# Designing a nanobody against DivK

The target is the bacterial polar-differentiation response regulator DivK.

Target sequence: MAKILIVEDTPANMRLLIVILEKAGHRLLLAPVASEGILIAQQEQPDLILMDVQLPGMNGLEATRLLKADPVTQGIPVIAITAFAMSGDKEYFINAGCDGYLAKPIRYKELLAAVENALKK

Starting nanobody, numbered sequentially along the chain: QVQLAETGGGLVQPGGARTLSCAASESLDSIDYMGWYRQAPGKPRELVAEIFLKGILKYGDSLKGRFTISRDNAANTVNLQMNNLAPEDTALYYCNAVIVEGDDTFDYWGQGTQVTVSS

Modelled complex:
């Protein structure tokens, strides 16, 4: 049981994440934009952040860098969620401080495994 | 296979109230998500309210707090309470149910119930 912040602007993608993670027994915090997600992370101190990379305005990698630079939130693991092909971009997720990443479309077992691994620290 | 049946539509005076019910052929305990949607002529379909049936989260207060979604386990329905209705709320209202099994997502839709707000 963990408190997980989801930052996702697409209602259908958010719905899928909610169904899977609540079914797994996690408590969820929701943000449709990165700036709101950063504020919630500061205020609520989630155990894990799922960060959609493709967000309007501030993208998810920029948000992750801000979270990792802030002493209040830098210890919170971040899993990036991306629609983009992963072969050339892995270094960018690592350099932003992401603790894992998932490619869309989200696979049920891959999501749950990534969450479990990130929560182990 | 889940079958959904909407009831409760009809003609309503402005300022009036109406409760829509969506009865499911399977126990609500076997369904992960239900939502109420509406579509007025010439407009895209829009989400009105939704409920996540396996968690404690409820996302049901929409349209300036006038519409509330709730579950009724005894009736095996998910209900939409609509208050202070206006002519712009005139639409076909239908419910959606979603079951997620592993990587498979199963969507089910009802045929809809018409709500008409007179002017």
């Amino acid at each position: 049981m963990a408190k997980i912040l989801i930052v996702e602007d697409t209602p259908a993608n958010m719905r899928l994440l909610i169904v899977i993670l609540e079914k797994a027994g996690h408590r969820l915090l929701l943000a449709p934009v990165a700036s709101e997600g950063i504020l919630i992370a500061q205020q609520e101190q989630p155990d894990l952040i799922l960060m959609d990379v493709q967000l309007p305005g501030m993208n998810g990698l920029e948000a992750t860098r801000l979270l990792k630079a802030d002493p209040v939130t830098q210890g919170i693991p971040v899993i990036a969620i991306t629609a983009f092909a992963m072969s050339g971009d892995k270094e960018y997720f690592i350099n932003a401080g992401c603790d894992g990443y998932l490619a869309k479309p989200i696979r049920y077992k891959e999501l749950l495994a990534a969450v479990e691994n990130a929560l182990k620290k | 296979q889940v079958q959904l049946a909407e009831t409760g539509g009809g003609l309503v005076q402005p300022g009036g109230a109406r409760t829509l019910s969506c009865a499911a052929s399977e126990s609500l305990d076997s369904i992960d998500y239900m939502g109420w949607y509406r579509q007025a002529p010439g407009k895209p379909r829009e989400l009105v309210a939704e409920i996540f049936l396996k968690g404690i989260l409820k996302y049901g207060d929409s349209l300036k707090g006038r519409f509330t979604i709730s579950r009724d386990n005894a009736a095996n329905t998910v209900n939409l309470q609509m208050n202070n209705l206006a002519p712009e709320d005139t639409a076909l209202y239908y419910c959606n149910a979603v079951i997620v099994e592993g990587d498979d997502t199963f969507d089910y839709w009802g045929q809809g119930t018409q709500v008409t707000v007179s002017s």

All structures and binding effects here are computed, not measured.

## p.Gly55Lys

Problem: What happens when lysine replaces Gly55 in the binder's CDR2?

Solution: Binding is predicted to weaken sharply. Gly55 only grazes target Glu22, and the variant has no reliable bound model. The loop may need glycine's small size or flexibility. The starting design remains the current lead.

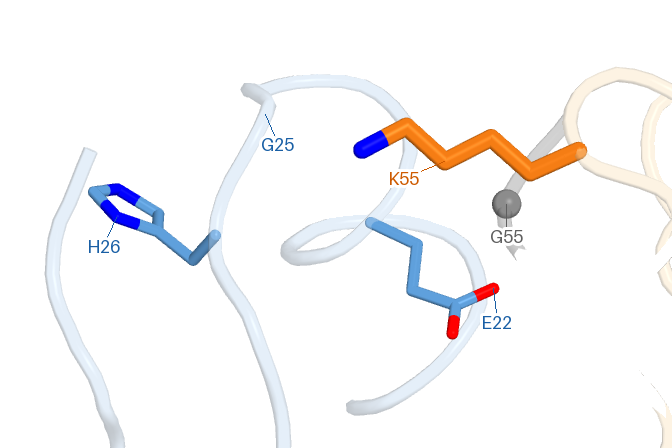
The p.Gly55Lys swap, old residue gray and new orange, with target Glu22, Gly25 and His26 in blue. Each close-up shows one of several predicted models, with close polar atoms joined by dashes; the text goes by what most predictions agree on, which may be fewer bonds.

## p.Asp32Tyr

Problem: How does tyrosine fare at CDR1 position 32?

Solution: It is predicted to be very damaging and is dropped. Asp32 rests against target Val19 and forms a salt bridge with target Lys23. Neutral tyrosine cannot supply that charge pair, which may be why no convincing complex emerges.

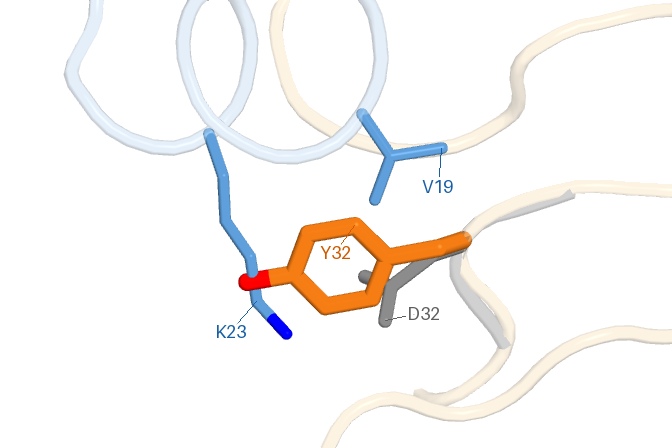
The p.Asp32Tyr variant overlaid on the earlier pose, with target Val19 and Lys23.

## p.Glu50Asp

Problem: What does shortening the acid at CDR2 position 50 do?

Solution: The variant is predicted to bind far more weakly and is discarded. Glu50 only brushes target Arg15, yet with aspartate the binder's placement becomes uncertain. Reach toward that positive charge may matter.

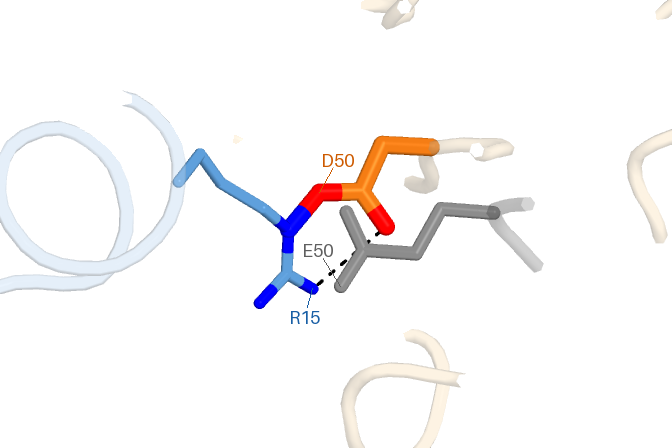
The p.Glu50Asp swap beside target Arg15.

## p.Asp32Gln

Problem: Does polar glutamine suit binder position 32?

Solution: This swap is predicted to weaken binding greatly and is not kept. No dependable pose is found. Glutamine can hydrogen-bond but cannot reproduce the salt bridge to target Lys23, suggesting that polarity alone is insufficient.

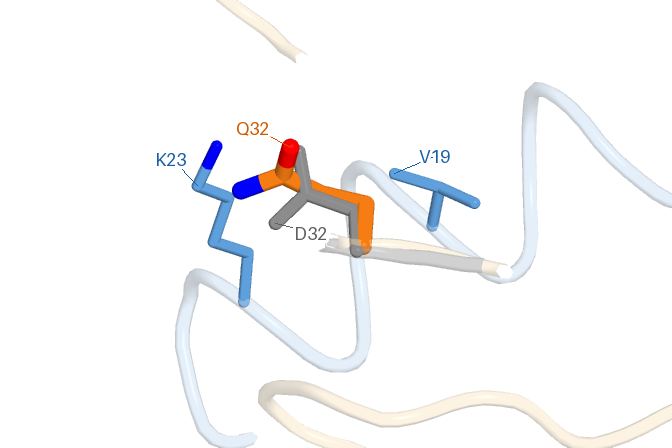
The p.Asp32Gln variant on the earlier pose, with target Val19 and Lys23.

## p.Asp32Lys, p.Tyr33Arg and p.Gly55Asn

Problem: What comes of two basic residues in CDR1 plus asparagine in CDR2?

Solution: The set is predicted to be severely damaging and is rejected. In the current lead, Asp32 pairs with target Lys23 and Tyr33 lies against target Arg15. Both replacements could repel those partners, but the variant cannot be placed reliably and no swap is isolated.

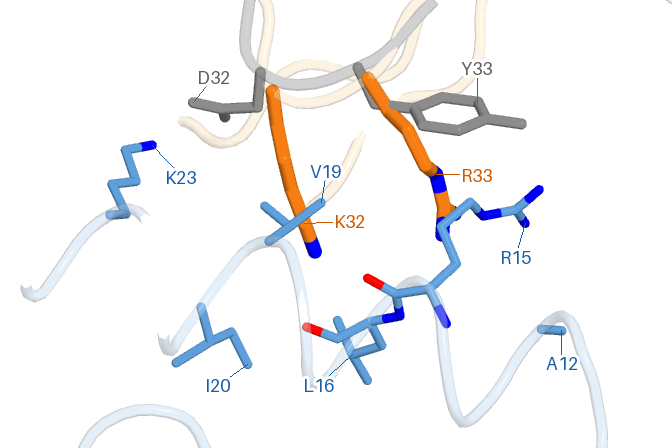
The p.Asp32Lys and p.Tyr33Arg swaps on the earlier pose, with target residues including Arg15, Val19 and Lys23.

## p.Asp32Pro, p.Gly102Asp and p.Asp103Asn

Problem: What if CDR1 gains proline while a CDR3 acid moves one position?

Solution: Much weaker binding is predicted, so the current lead stands. Its Asp103 contacts target Arg107 and hydrogen-bonds to the backbone of target Tyr108. The variant, which lacks a credible pose, removes the acids facing target Lys23 and Arg107; each swap's share is unknown.

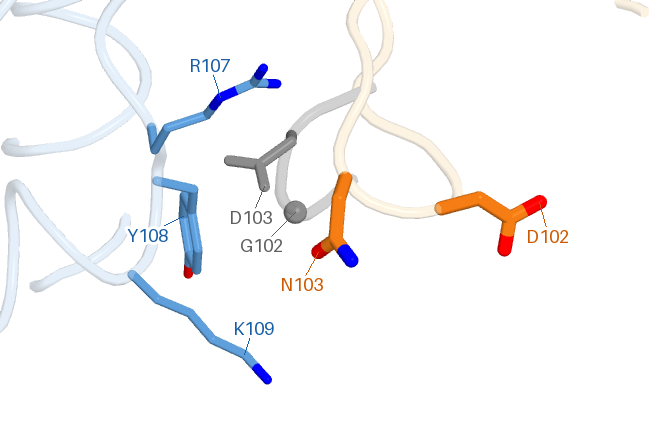
The p.Asp103Asn and p.Gly102Asp swaps on the earlier pose, with target Arg107, Tyr108 and Lys109.

## p.Asp32Ile, p.Leu57Gly and p.Asp103Lys

Problem: How does the binder respond to these swaps, one in each CDR?

Solution: It is predicted to bind much more weakly, and none is retained. The same two acids disappear, as does the Leu57 side chain that meets target Glu22 and Leu28. Any of these losses could explain the uncertain docking.

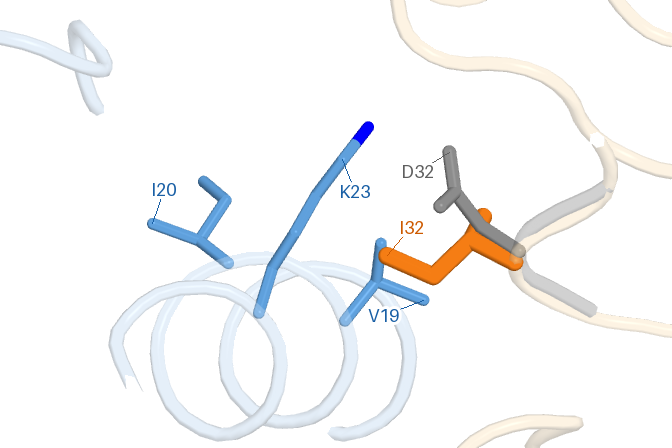
The p.Asp32Ile swap on the earlier pose, with target Val19, Ile20 and Lys23.

## p.Gly102Leu

Problem: What does leucine do at CDR3 position 102?

Solution: It is predicted to be highly damaging and is set aside. Gly102 scarcely reaches target Tyr108, and leucine yields no trustworthy complex. The contacts do not explain why.

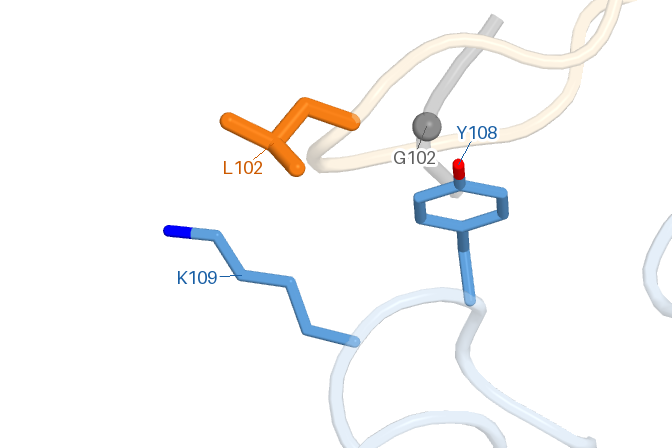
The p.Gly102Leu swap with target Tyr108 and Lys109.

## p.Glu101Asp

Problem: Does acid length matter at CDR3 position 101?

Solution: The swap is predicted to be tolerated, with binding essentially unchanged, so the current lead stays. Neither residue contacts the target consistently, which probably explains the indifference.

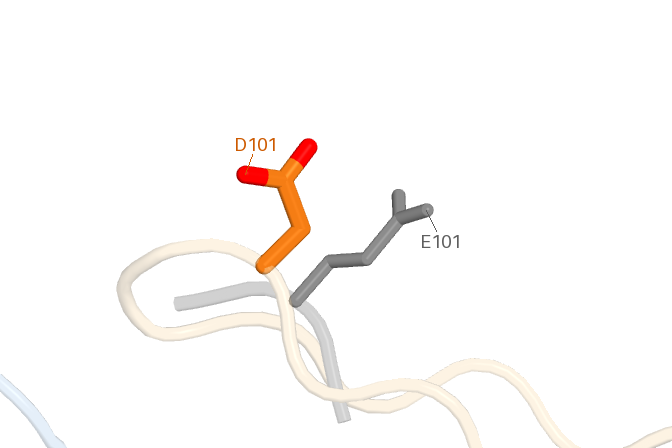
The p.Glu101Asp swap, with no target residue near enough to draw.

## p.Asp107Gln

Problem: What follows when glutamine replaces the binder's Asp107 in CDR3?

Solution: Binding is predicted to weaken greatly, and the swap is dropped. Asp107 has no persistent target contact, so the interface offers no explanation for the variant's unreliable pose.

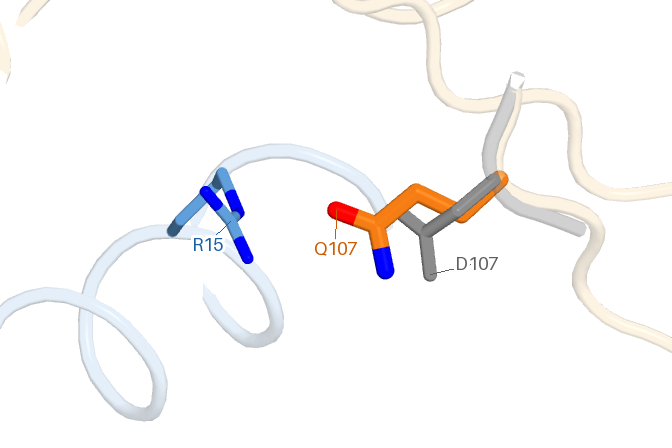
The p.Asp107Gln variant on the earlier pose, with target Arg15.

## p.Lys54Arg

Problem: What does exchanging one basic residue for another in CDR2 do?

Solution: It is predicted to strengthen binding, and this variant becomes the current lead. Lys54 sits near the like charge of target Lys23. Arg54 instead lies against target Glu22 and Gly25, with a backbone hydrogen bond to Glu22, while binder Ile56 gains contact with target Leu28. As the charge is unchanged, better seating of the loop is the likely cause.

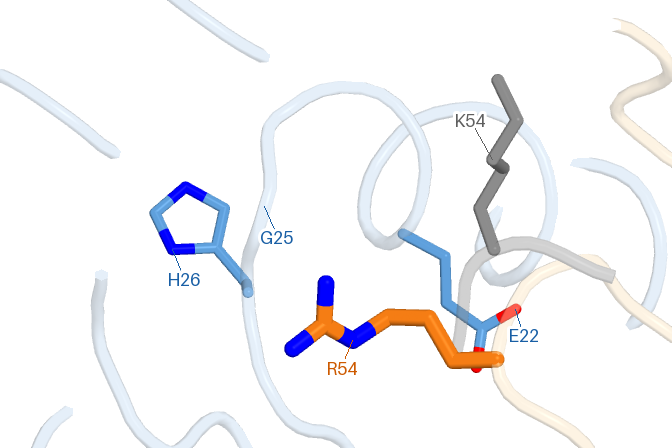
The p.Lys54Arg swap, old binder overlaid on the new pose, with target Glu22, Gly25 and His26.

## p.Asp103Gly

Problem: How does glycine fare at CDR3 position 103?

Solution: The variant is predicted to bind more weakly and is not adopted. Asp103 now leans on target Lys109, whereas glycine makes no lasting contact. Elsewhere, binder Asp32 loses packing against target Lys23. Binder Glu50 gains contact with target Arg15, apparently too little to compensate.

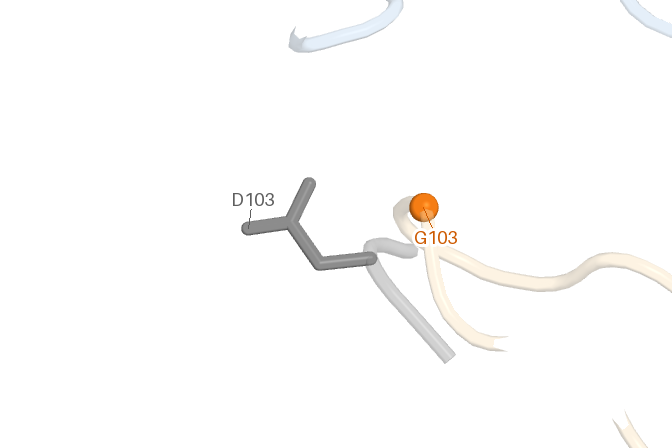
The p.Asp103Gly swap, old binder on the new pose, with no target residue close enough to show.

## p.Asp32His, p.Leu53Trp and p.Ile56Phe

Problem: What do three aromatic rings across CDR1 and CDR2 bring?

Solution: Together they are predicted to be very damaging, leaving the current lead in place. There, Leu53 makes a backbone hydrogen bond to target Glu22, and Ile56 touches target Glu22, Leu28 and Leu30. The variant finds no dependable fit, perhaps through crowding or loss of the salt bridge to target Lys23.

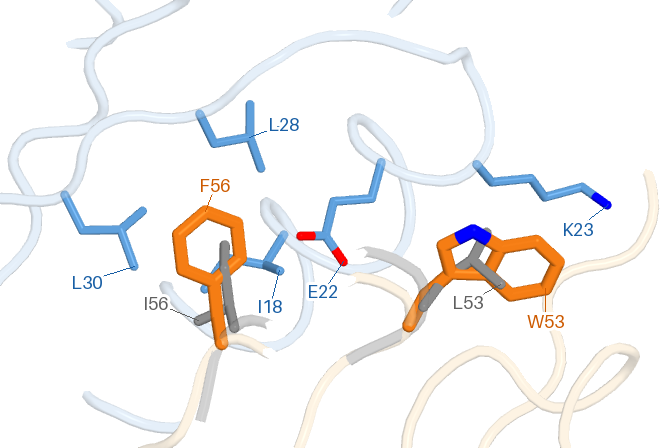
The p.Ile56Phe and p.Leu53Trp swaps with target Ile18, Glu22, Lys23, Leu28 and Leu30.

## p.Gly102Phe

Problem: What does phenylalanine do at CDR3 position 102?

Solution: It is predicted to be advantageous and joins the current lead. Phe102 settles against target Tyr108, which glycine hardly reaches, and binder Glu50 gains packing with target Arg15. These gains seem to outweigh the loss of Asp32's packing against target Lys23 and of the backbone hydrogen bonds from Leu53 and Arg54 to target Glu22. A flat ring may suit tyrosine better than branched leucine does, although leucine is tested alone only in the starting design.

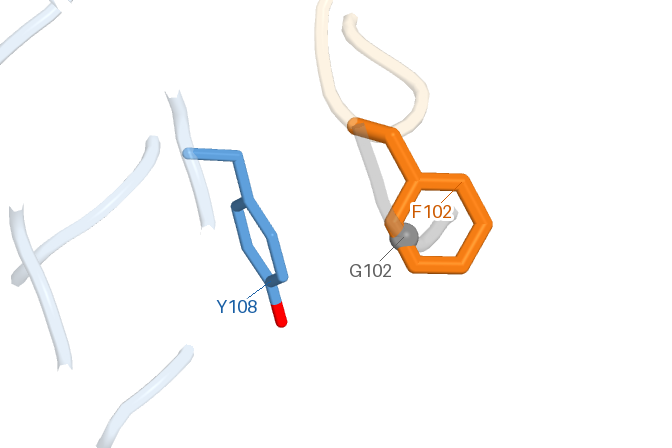
The p.Gly102Phe swap beside target Tyr108.

## p.Val100Tyr

Problem: Does a ring suit CDR3 position 100?

Solution: Tyrosine is predicted to weaken binding, so valine stays. Both residues touch target Val19 and make a backbone hydrogen bond to target Lys23, and tyrosine also reaches target Leu16. The contacts leave the decline unexplained, but show that touching more need not help.

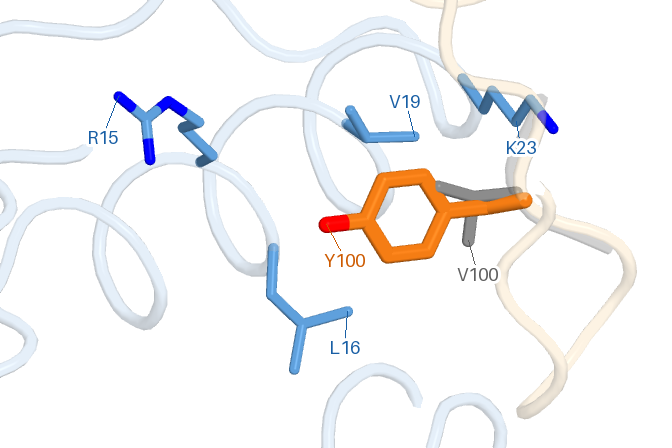
The p.Val100Tyr swap with target Arg15, Leu16, Val19 and Lys23.

## p.Ile56Arg, p.Lys58Ile and p.Asp107Ser

Problem: What if a positive charge moves within CDR2 while CDR3 loses an acid?

Solution: The variant is predicted to bind more tightly and becomes the current lead. Arg56 keeps isoleucine's contacts with target Leu28 and Leu30, adds target Ile18, forms a salt bridge with target Glu22 and hydrogen-bonds to the Leu28 backbone. Arginine's hydrocarbon stem and charged tip plausibly suit this greasy patch beside an acid, though no swap can be credited alone.

Binder position 58 goes from grazing target Met14 to grazing target Ile18. Binder Ser107 has no stable contact, and its presence suggests that aspartate is not essential there.

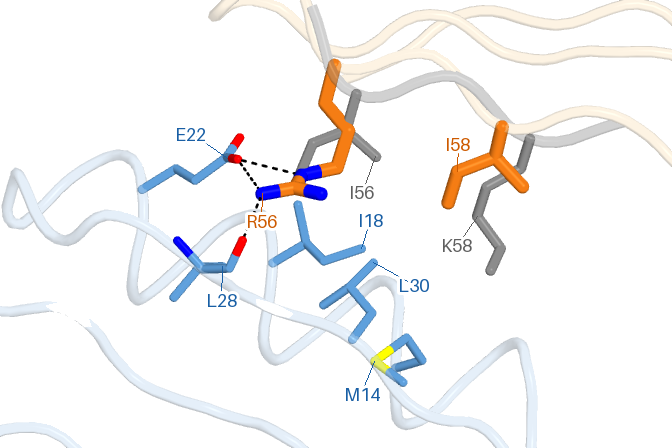
The p.Ile56Arg and p.Lys58Ile swaps with target Met14, Ile18, Glu22, Leu28 and Leu30.

## p.Glu50Lys, p.Phe102Leu and p.Asp103Tyr

Problem: How does a CDR2 charge reversal combine with two CDR3 swaps?

Solution: The trio is predicted to weaken binding drastically and is rejected. In the current lead, Glu50 forms a salt bridge with target Arg15, which lysine would probably repel. The ring against target Tyr108 and the acid beside target Arg107 also go. No reliable complex results, and the effects cannot be separated.

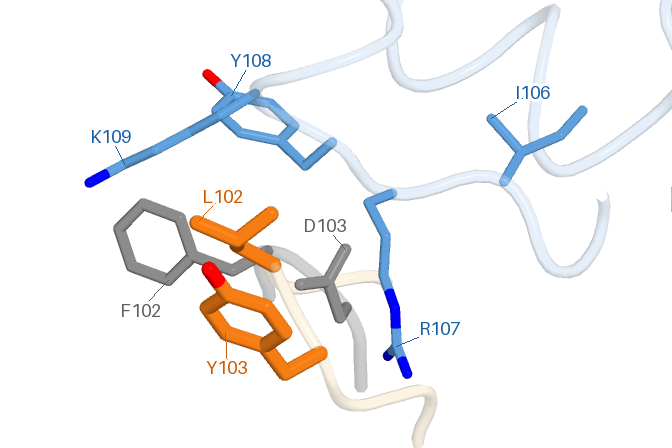
The p.Asp103Tyr and p.Phe102Leu swaps on the earlier pose, with target Ile106, Arg107, Tyr108 and Lys109.

## The resulting design

The best design carries p.Lys54Arg, p.Ile56Arg, p.Lys58Ile, p.Gly102Phe and p.Asp107Ser. It is predicted to bind far more tightly than the start, with a confidently modelled interface.

Final sequence: QVQLAETGGGLVQPGGARTLSCAASESLDSIDYMGWYRQAPGKPRELVAEIFLRGRLIYGDSLKGRFTISRDNAANTVNLQMNNLAPEDTALYYCNAVIVEFDDTFSYWGQGTQVTVSS

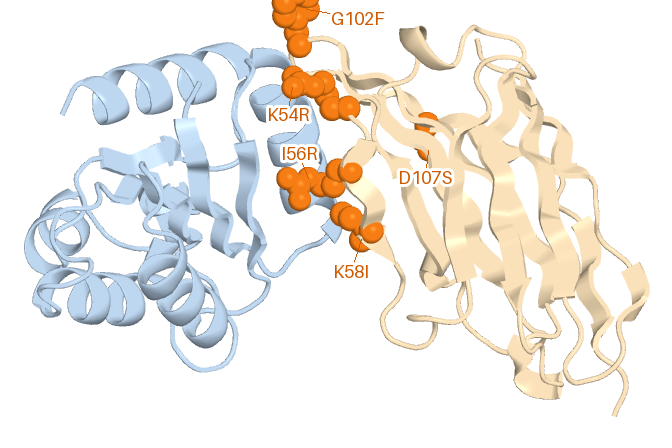
The final complex, target pale blue and binder pale orange, with changed side chains as orange spheres.

## What DivK wants from a binder

The predictions favor hydrophobic packing bordered by matched charges. Binder Tyr33, Phe52 and a compact Val100 cover the target helix around Val19, while framework Tyr37 hydrogen-bonds to target Arg15. Binder acids Asp32, Glu50 and Asp103 face target Lys23, Arg15 and Arg107, respectively. The models also favor arginine at binder position 54 beside target Glu22, an aromatic ring at 102 against target Tyr108 and, less certainly, arginine at 56 across target Ile18, Glu22, Leu28 and Leu30.

In the binder, the predictions argue against neutralizing Asp32, shortening Glu50 or stripping the Asp103 side chain, and against lysine at 55, tyrosine at 100, leucine at 102 or glutamine at 107.